Mutating a nanobody against Spiroplasma YqeK

The target, the symmetrical bis(5'-nucleosyl)-tetraphosphatase YqeK from Spiroplasma: MGTYHDITKQWAKEKQEVYLTKYLPSFLKEPIQTWHSYTGYCYLKYDLLFTDKEILSAIKWHTVGHRQMTPFEMIIFVADKISAERNYPGIESYRALAEQDLMKAFQALLTMQFERAVMQTGLALLGNKLKLTYKEWKRGK

The starting nanobody: EVQLVESGGGLVQAGGSLRLSCVASGISLSELRLAWYRQPPGNERDWVATIIDDVPAYADSVKGRFTVSRDNAKNTLYLQMNSLEPEDTATYYCWDQFRGIWGQGTLVTVSS

Computed backbone of the complex, before any changes:
């Protein structure tokens, strides 16, 4: 499971574009760095013929989430961001939080992702899917 | 300009207590994601504690002995350190994850 969420991450932009054009054309407007979630979903569903809808949805939304996250999808989202190979300043806090409270870890990581994206690209260039997920799940709003 | 200033360090005997403060200036505490780190002599900085949306988290080595809290009115993050051990000897730093800003640190020495 954990290795499949990034199965198309090394694909060239052009290959990912072909898959999105064919299967998820409305997602072409999303930032390129998030495309691997969507092309990974397409590849598993249409080429490898996976049928488990929960697994497919968790792959599709593991990078930026969506409005109706299930606990399983939250686990995959969180695991992707705190896995043992990740090494960014502050990761220790999220690993500890995830052991205590999955929902709080999900919300904290989503907020960090949103704030970093705003600082790096500005709000106007931020992908619409991330904005919708953040608005739905941010704490105290 | 955003600044973080730690205070409250000092020399204390094993079993003792200290309370550290980190005062933020130039920004509201609500716009920061602060954590406590420490650097023992001759070693790398290690994570100690953080508070995220009023939920504290602790390194295993300090759990049950240290308490992180904040006072938004004073723009201050606190670290209450109880049952101190010689292994807690370090310079303690306040860190903001969003901007990557460190304080200057406050030295804590725990004698046996």

The site on the target was a helical surface running from Glu92 to Met119, bordered by loops at Tyr88 to Gly90 and Arg139 to Lys141. The nanobody covered it with all three CDR loops and framework residues Tyr37 and Trp47. Numbering is sequential along each chain and follows no antibody scheme. Nothing was measured experimentally: all structures and effects on binding were computed.

The first mutation, R33S in CDR1, was predicted to impair binding severely. The binder's Arg33 had hydrogen-bonded to target Tyr94 and the backbone of target Ala108. Serine was probably too short to span that gap, and the mutant could not be placed reliably on the target.

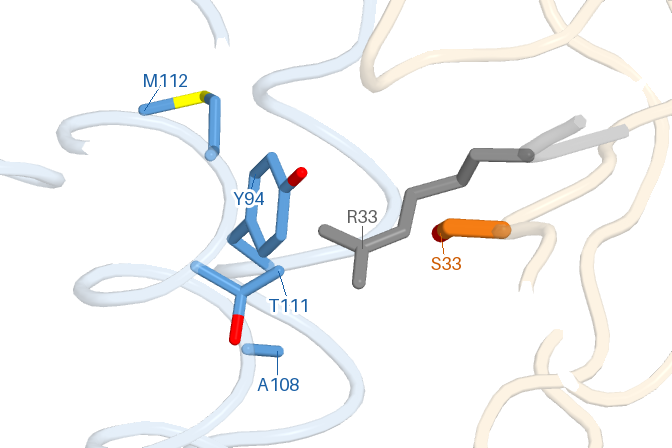
R33S near target Tyr94 and Ala108, with the old side chain gray, the new one orange and target residues blue. Only one of the repeated predictions is pictured each time, with dashes for its possible hydrogen bonds; a bond that most other predictions lack is treated as absent in the text.

Q97N, in CDR3, was far inferior by the score. The binder's Gln97 had lain against target Tyr94, hydrogen-bonding to it and to the backbone of target Pro89. Asparagine keeps the amide but is one carbon shorter, and the lack of a dependable model suggested that reach mattered.

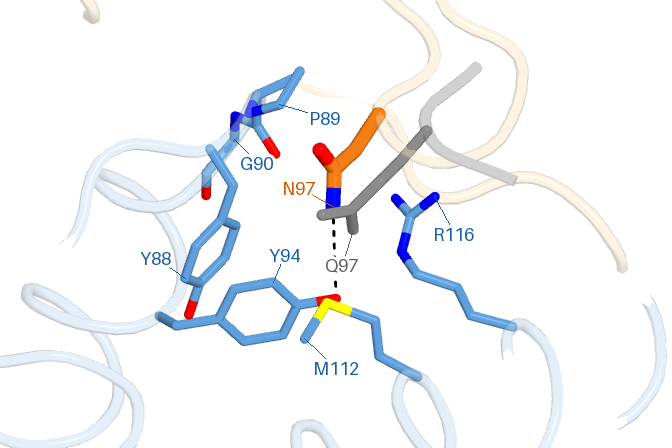
Q97N with target Pro89, Gly90 and Tyr94.

D53P, in CDR2, was also predicted to weaken binding greatly. The binder's Asp53 had formed a salt bridge with target Arg139. Proline removes the charge and constrains the backbone, and either could explain why the mutant's position was uncertain.

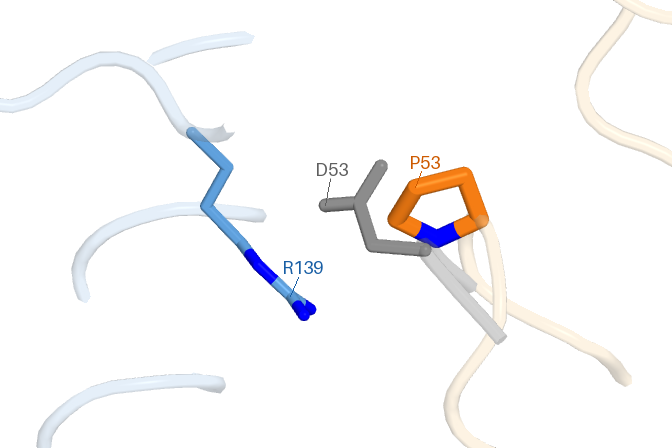
D53P laid onto the earlier design's pose, beside target Arg139.

G100Q, in CDR3, was predicted to improve binding, and this mutant became the running best. Neither the glycine nor the glutamine made a consistent contact with the target, so contacts did not explain the gain. Replacing a flexible glycine may have steadied the loop.

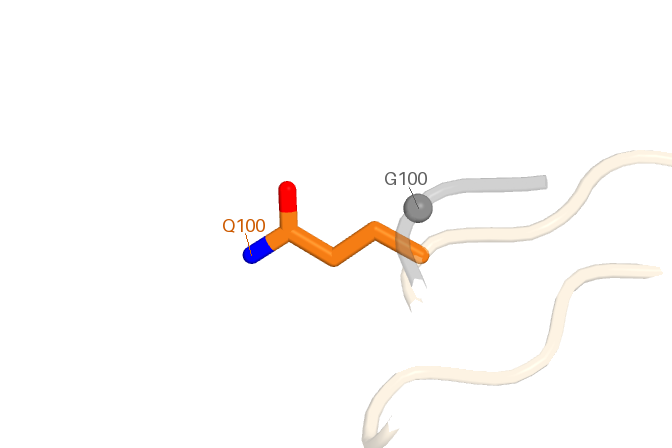
G100Q, with no target residue close enough to be drawn.

Made on that background, I52W in CDR2 scored far below the running best. The binder's Ile52 had nestled among target Tyr94, Leu97 and Ala108. Tryptophan was probably too bulky for this hydrophobic patch, and no convincing complex emerged.

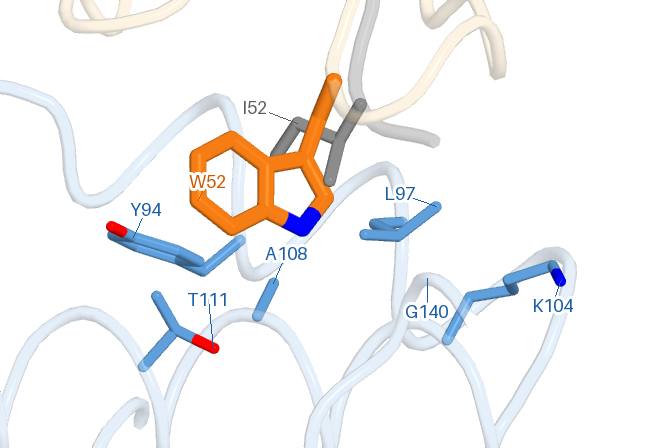
I52W among target Tyr94, Leu97 and Ala108.

A large loss of binding was predicted for V55P, further along CDR2. The binder's Val55 had rested on target Leu97 and Lys104. Proline lacks valine's branched shape and backbone NH, so it may have spoiled the packing or the loop itself. The modelled placement was again unreliable.

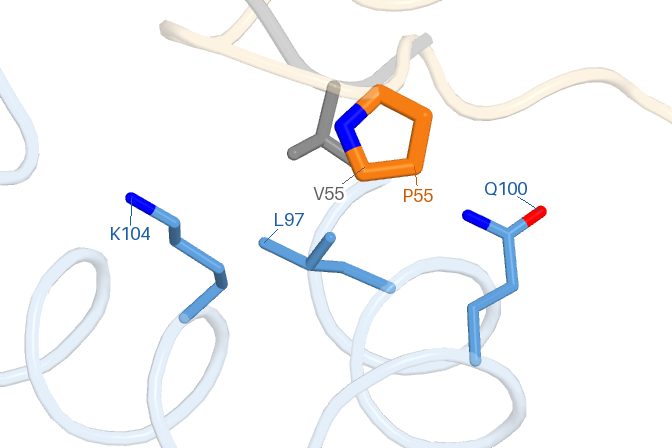
V55P laid onto the earlier design's pose, near target Leu97, Gln100 and Lys104.

The CDR3 mutant F98M was inferior by the score. The binder's Phe98 had covered target Thr111 and Glu115, whereas methionine lay further along the helix, against Glu115, Arg116 and Met119. Although binder Asp53 gained contact with target Arg139, a flexible chain seemed a poorer fit than the flat ring.

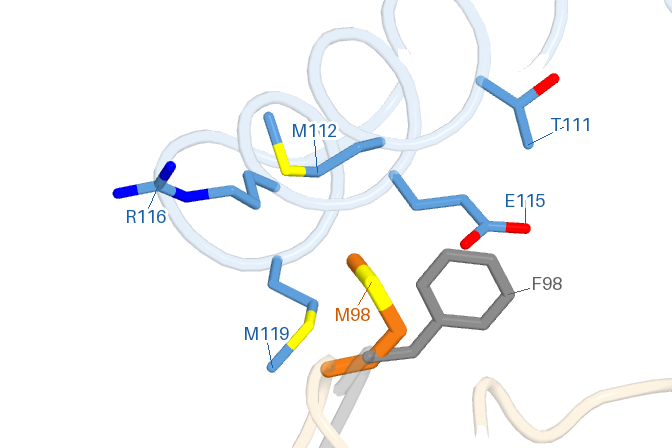
F98M with target Thr111, Glu115, Arg116 and Met119.

S30T, in CDR1, left predicted binding essentially unchanged and was not kept. Serine and threonine both only grazed target Lys141, so the extra methyl group apparently had little to act on.

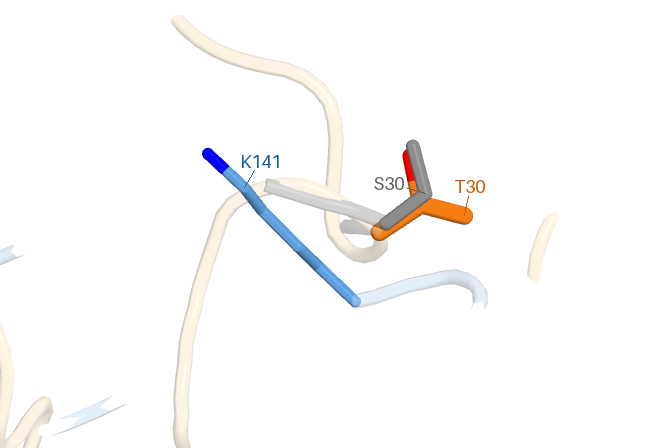
S30T beside target Lys141.

R33N was predicted to impair binding heavily. The binder's Arg33 had packed against target Ala108 and hydrogen-bonded to its backbone and to Tyr94, but asparagine merely brushed Tyr94. The binder also lost the hydrogen bond from Gln97 to target Tyr94 and the contact of Phe98 with target Glu115. As with serine, a short polar group seemed unable to replace arginine.

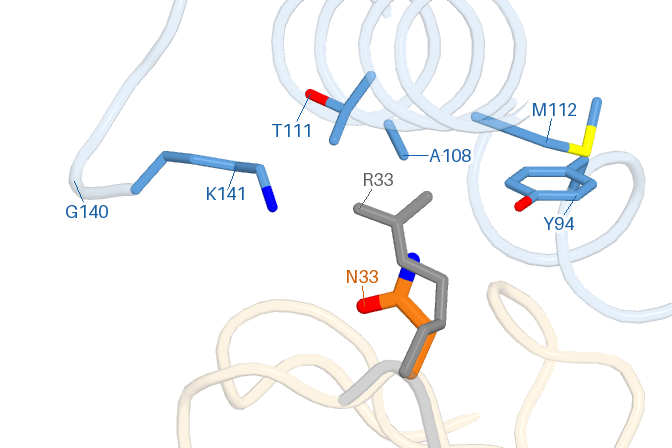
R33N with target Tyr94 and Ala108.

D53P was tried again, now alongside G100Q, and was again far inferior by the score. In this running best, binder Asp53 leaned on target Lys104 and had no steady salt bridge to Arg139. The proline mutant once more lacked a trustworthy placement, so that particular bridge was unlikely to be the whole explanation.

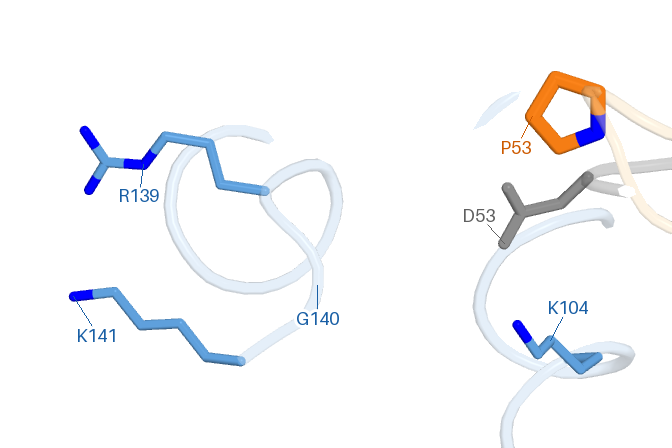
D53P near target Lys104, Arg139 and Lys141.

D53G likewise brought a steep predicted drop in binding. Glycine gave up the contact with target Lys104 and made no lasting one in its place. Since both a rigid and a flexible replacement fared badly, the missing acidic side chain, near several basic target residues, was a plausible common cause.

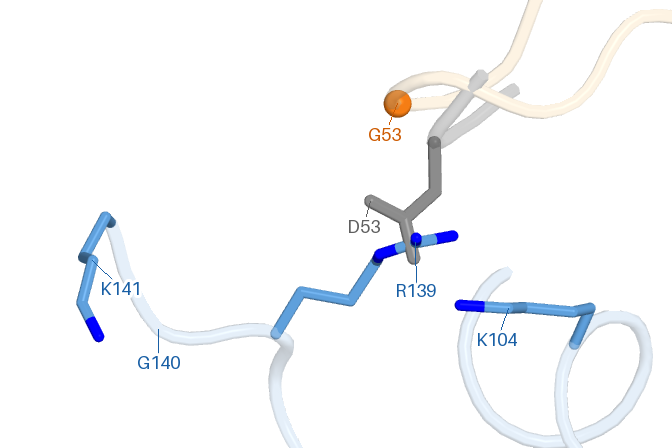
D53G near target Lys104, Arg139 and Lys141.

Q97W was inferior to the running best by the score. Tryptophan spread over target Pro89, Gly90, Ser93 and Tyr94 and kept a hydrogen bond to Tyr94, but lost glutamine's bond to the Pro89 backbone. Binder Arg33 exchanged its hydrogen bonds to target Tyr94 and Ala108 for a salt bridge with Glu115, and binder Ile52 shifted from target Ala108 toward Ser93. The large ring appeared to win contacts by disturbing its neighbours.

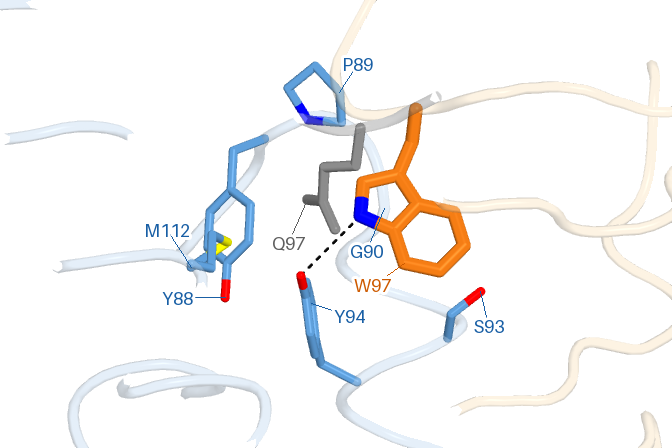
Q97W with target Pro89, Gly90, Ser93 and Tyr94.

A57L, in CDR2, was predicted to improve binding. Alanine had only skimmed target Ser93, Ala96, Leu97 and Gln100, while leucine settled against Ser93, Ala96 and Leu97, probably filling spare room on the helix. Binder Tyr37 and Phe98 gained hydrogen bonds involving the backbone, with target Gly90 and Arg116 respectively, and binder Gln97 reached target Met112. In exchange, binder Ile52 left target Ala108, and binder Pro56 lost its backbone hydrogen bond to target Gln100. The running best now carried G100Q+A57L.

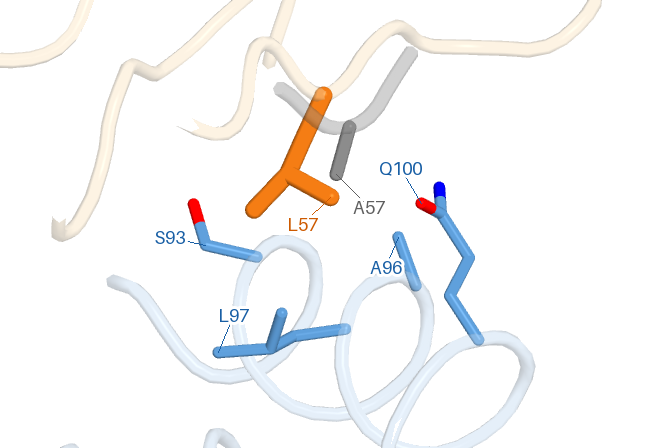
A57L against target Ser93, Ala96 and Leu97.

T50F, also in CDR2, was far inferior by the score. The binder's Thr50 had touched and hydrogen-bonded to target Ser93. Phenylalanine met target Gly90 and Ser93 but had no hydroxyl to offer. Binder Glu31, Tyr37 and Trp47 lost their links to target Lys141, Glu92 and Ala96, respectively, suggesting that the ring wedged the surfaces apart.

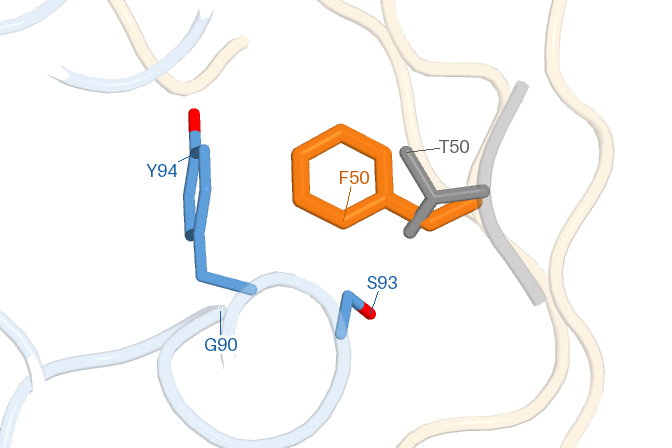
T50F with target Gly90, Ser93 and Tyr94.

With D53E, the score was about level with the running best, which stayed as it was. Binder Asp53 now lay only loosely near target Lys104 and the Arg139 to Lys141 loop. Glutamate reached target Gly140 and hydrogen-bonded to its backbone, without evident benefit. Its tolerance fitted the idea that this position preferred an acid.

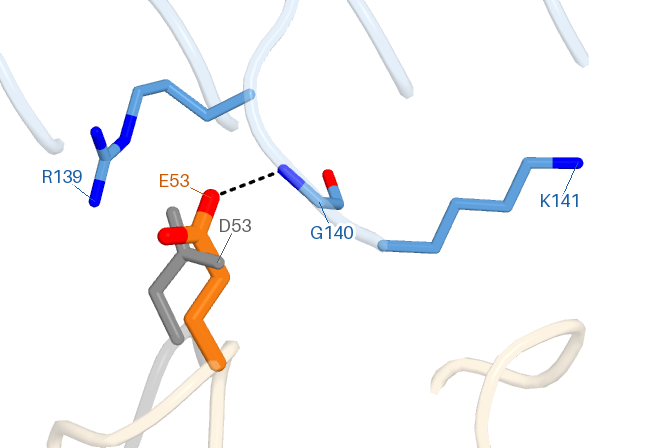
D53E beside target Arg139, Gly140 and Lys141.

E31F, in CDR1, was predicted to impair binding. The binder's Glu31 had formed a salt bridge with target Lys141, whereas phenylalanine lay against target Glu115. As in Q97W, binder Arg33 abandoned target Tyr94 and Ala108 to pair with Glu115. New packing by binder Ile52 and Phe98, on target Ser93 and Met119, apparently did not compensate.

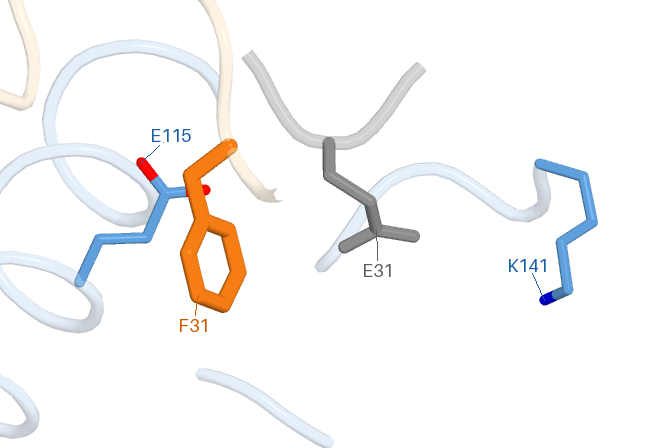
E31F with target Glu115 and Lys141.

The best design overall was therefore A57L+G100Q. It was far superior to the starting nanobody by the score, and its interface was predicted with confidence. In this model, binder Gln100 did touch target Arg116, and binder Arg99 lay against target Met119.

The final sequence: EVQLVESGGGLVQAGGSLRLSCVASGISLSELRLAWYRQPPGNERDWVATIIDDVPLYADSVKGRFTVSRDNAKNTLYLQMNSLEPEDTATYYCWDQFRQIWGQGTLVTVSS

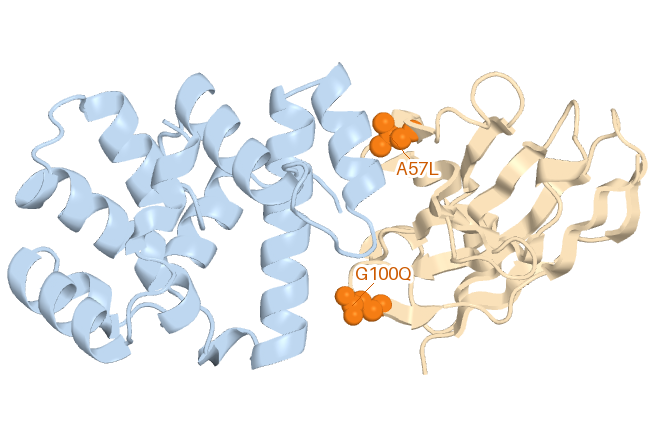
The final complex, with the target pale blue, the binder pale orange and the side chains changed by A57L+G100Q as orange spheres.

The predictions favored a binder that engaged target Tyr94 and the nearby backbone with long polar side chains: Arg33 reaching to target Ala108, and Gln97 to target Pro89. Around target Leu97 they favored medium aliphatic residues, namely binder Ile52, Val55 and Leu57. Target Ser93 was best met by the small hydroxyl-bearing side chain of binder Thr50, and the helix around target Glu115 by the ring of binder Phe98. Acids at binder positions 31 and 53 suited the target's basic edge, and glutamine was preferred to glycine at binder position 100. Binder Tyr37, Trp47 and Trp95 also carried the interface but went untested. The predictions argued against shortening binder residues 33 or 97, putting proline at 53 or 55 or glycine at 53, and introducing large aromatics at 31, 50, 52 or 97, even where these made new contacts.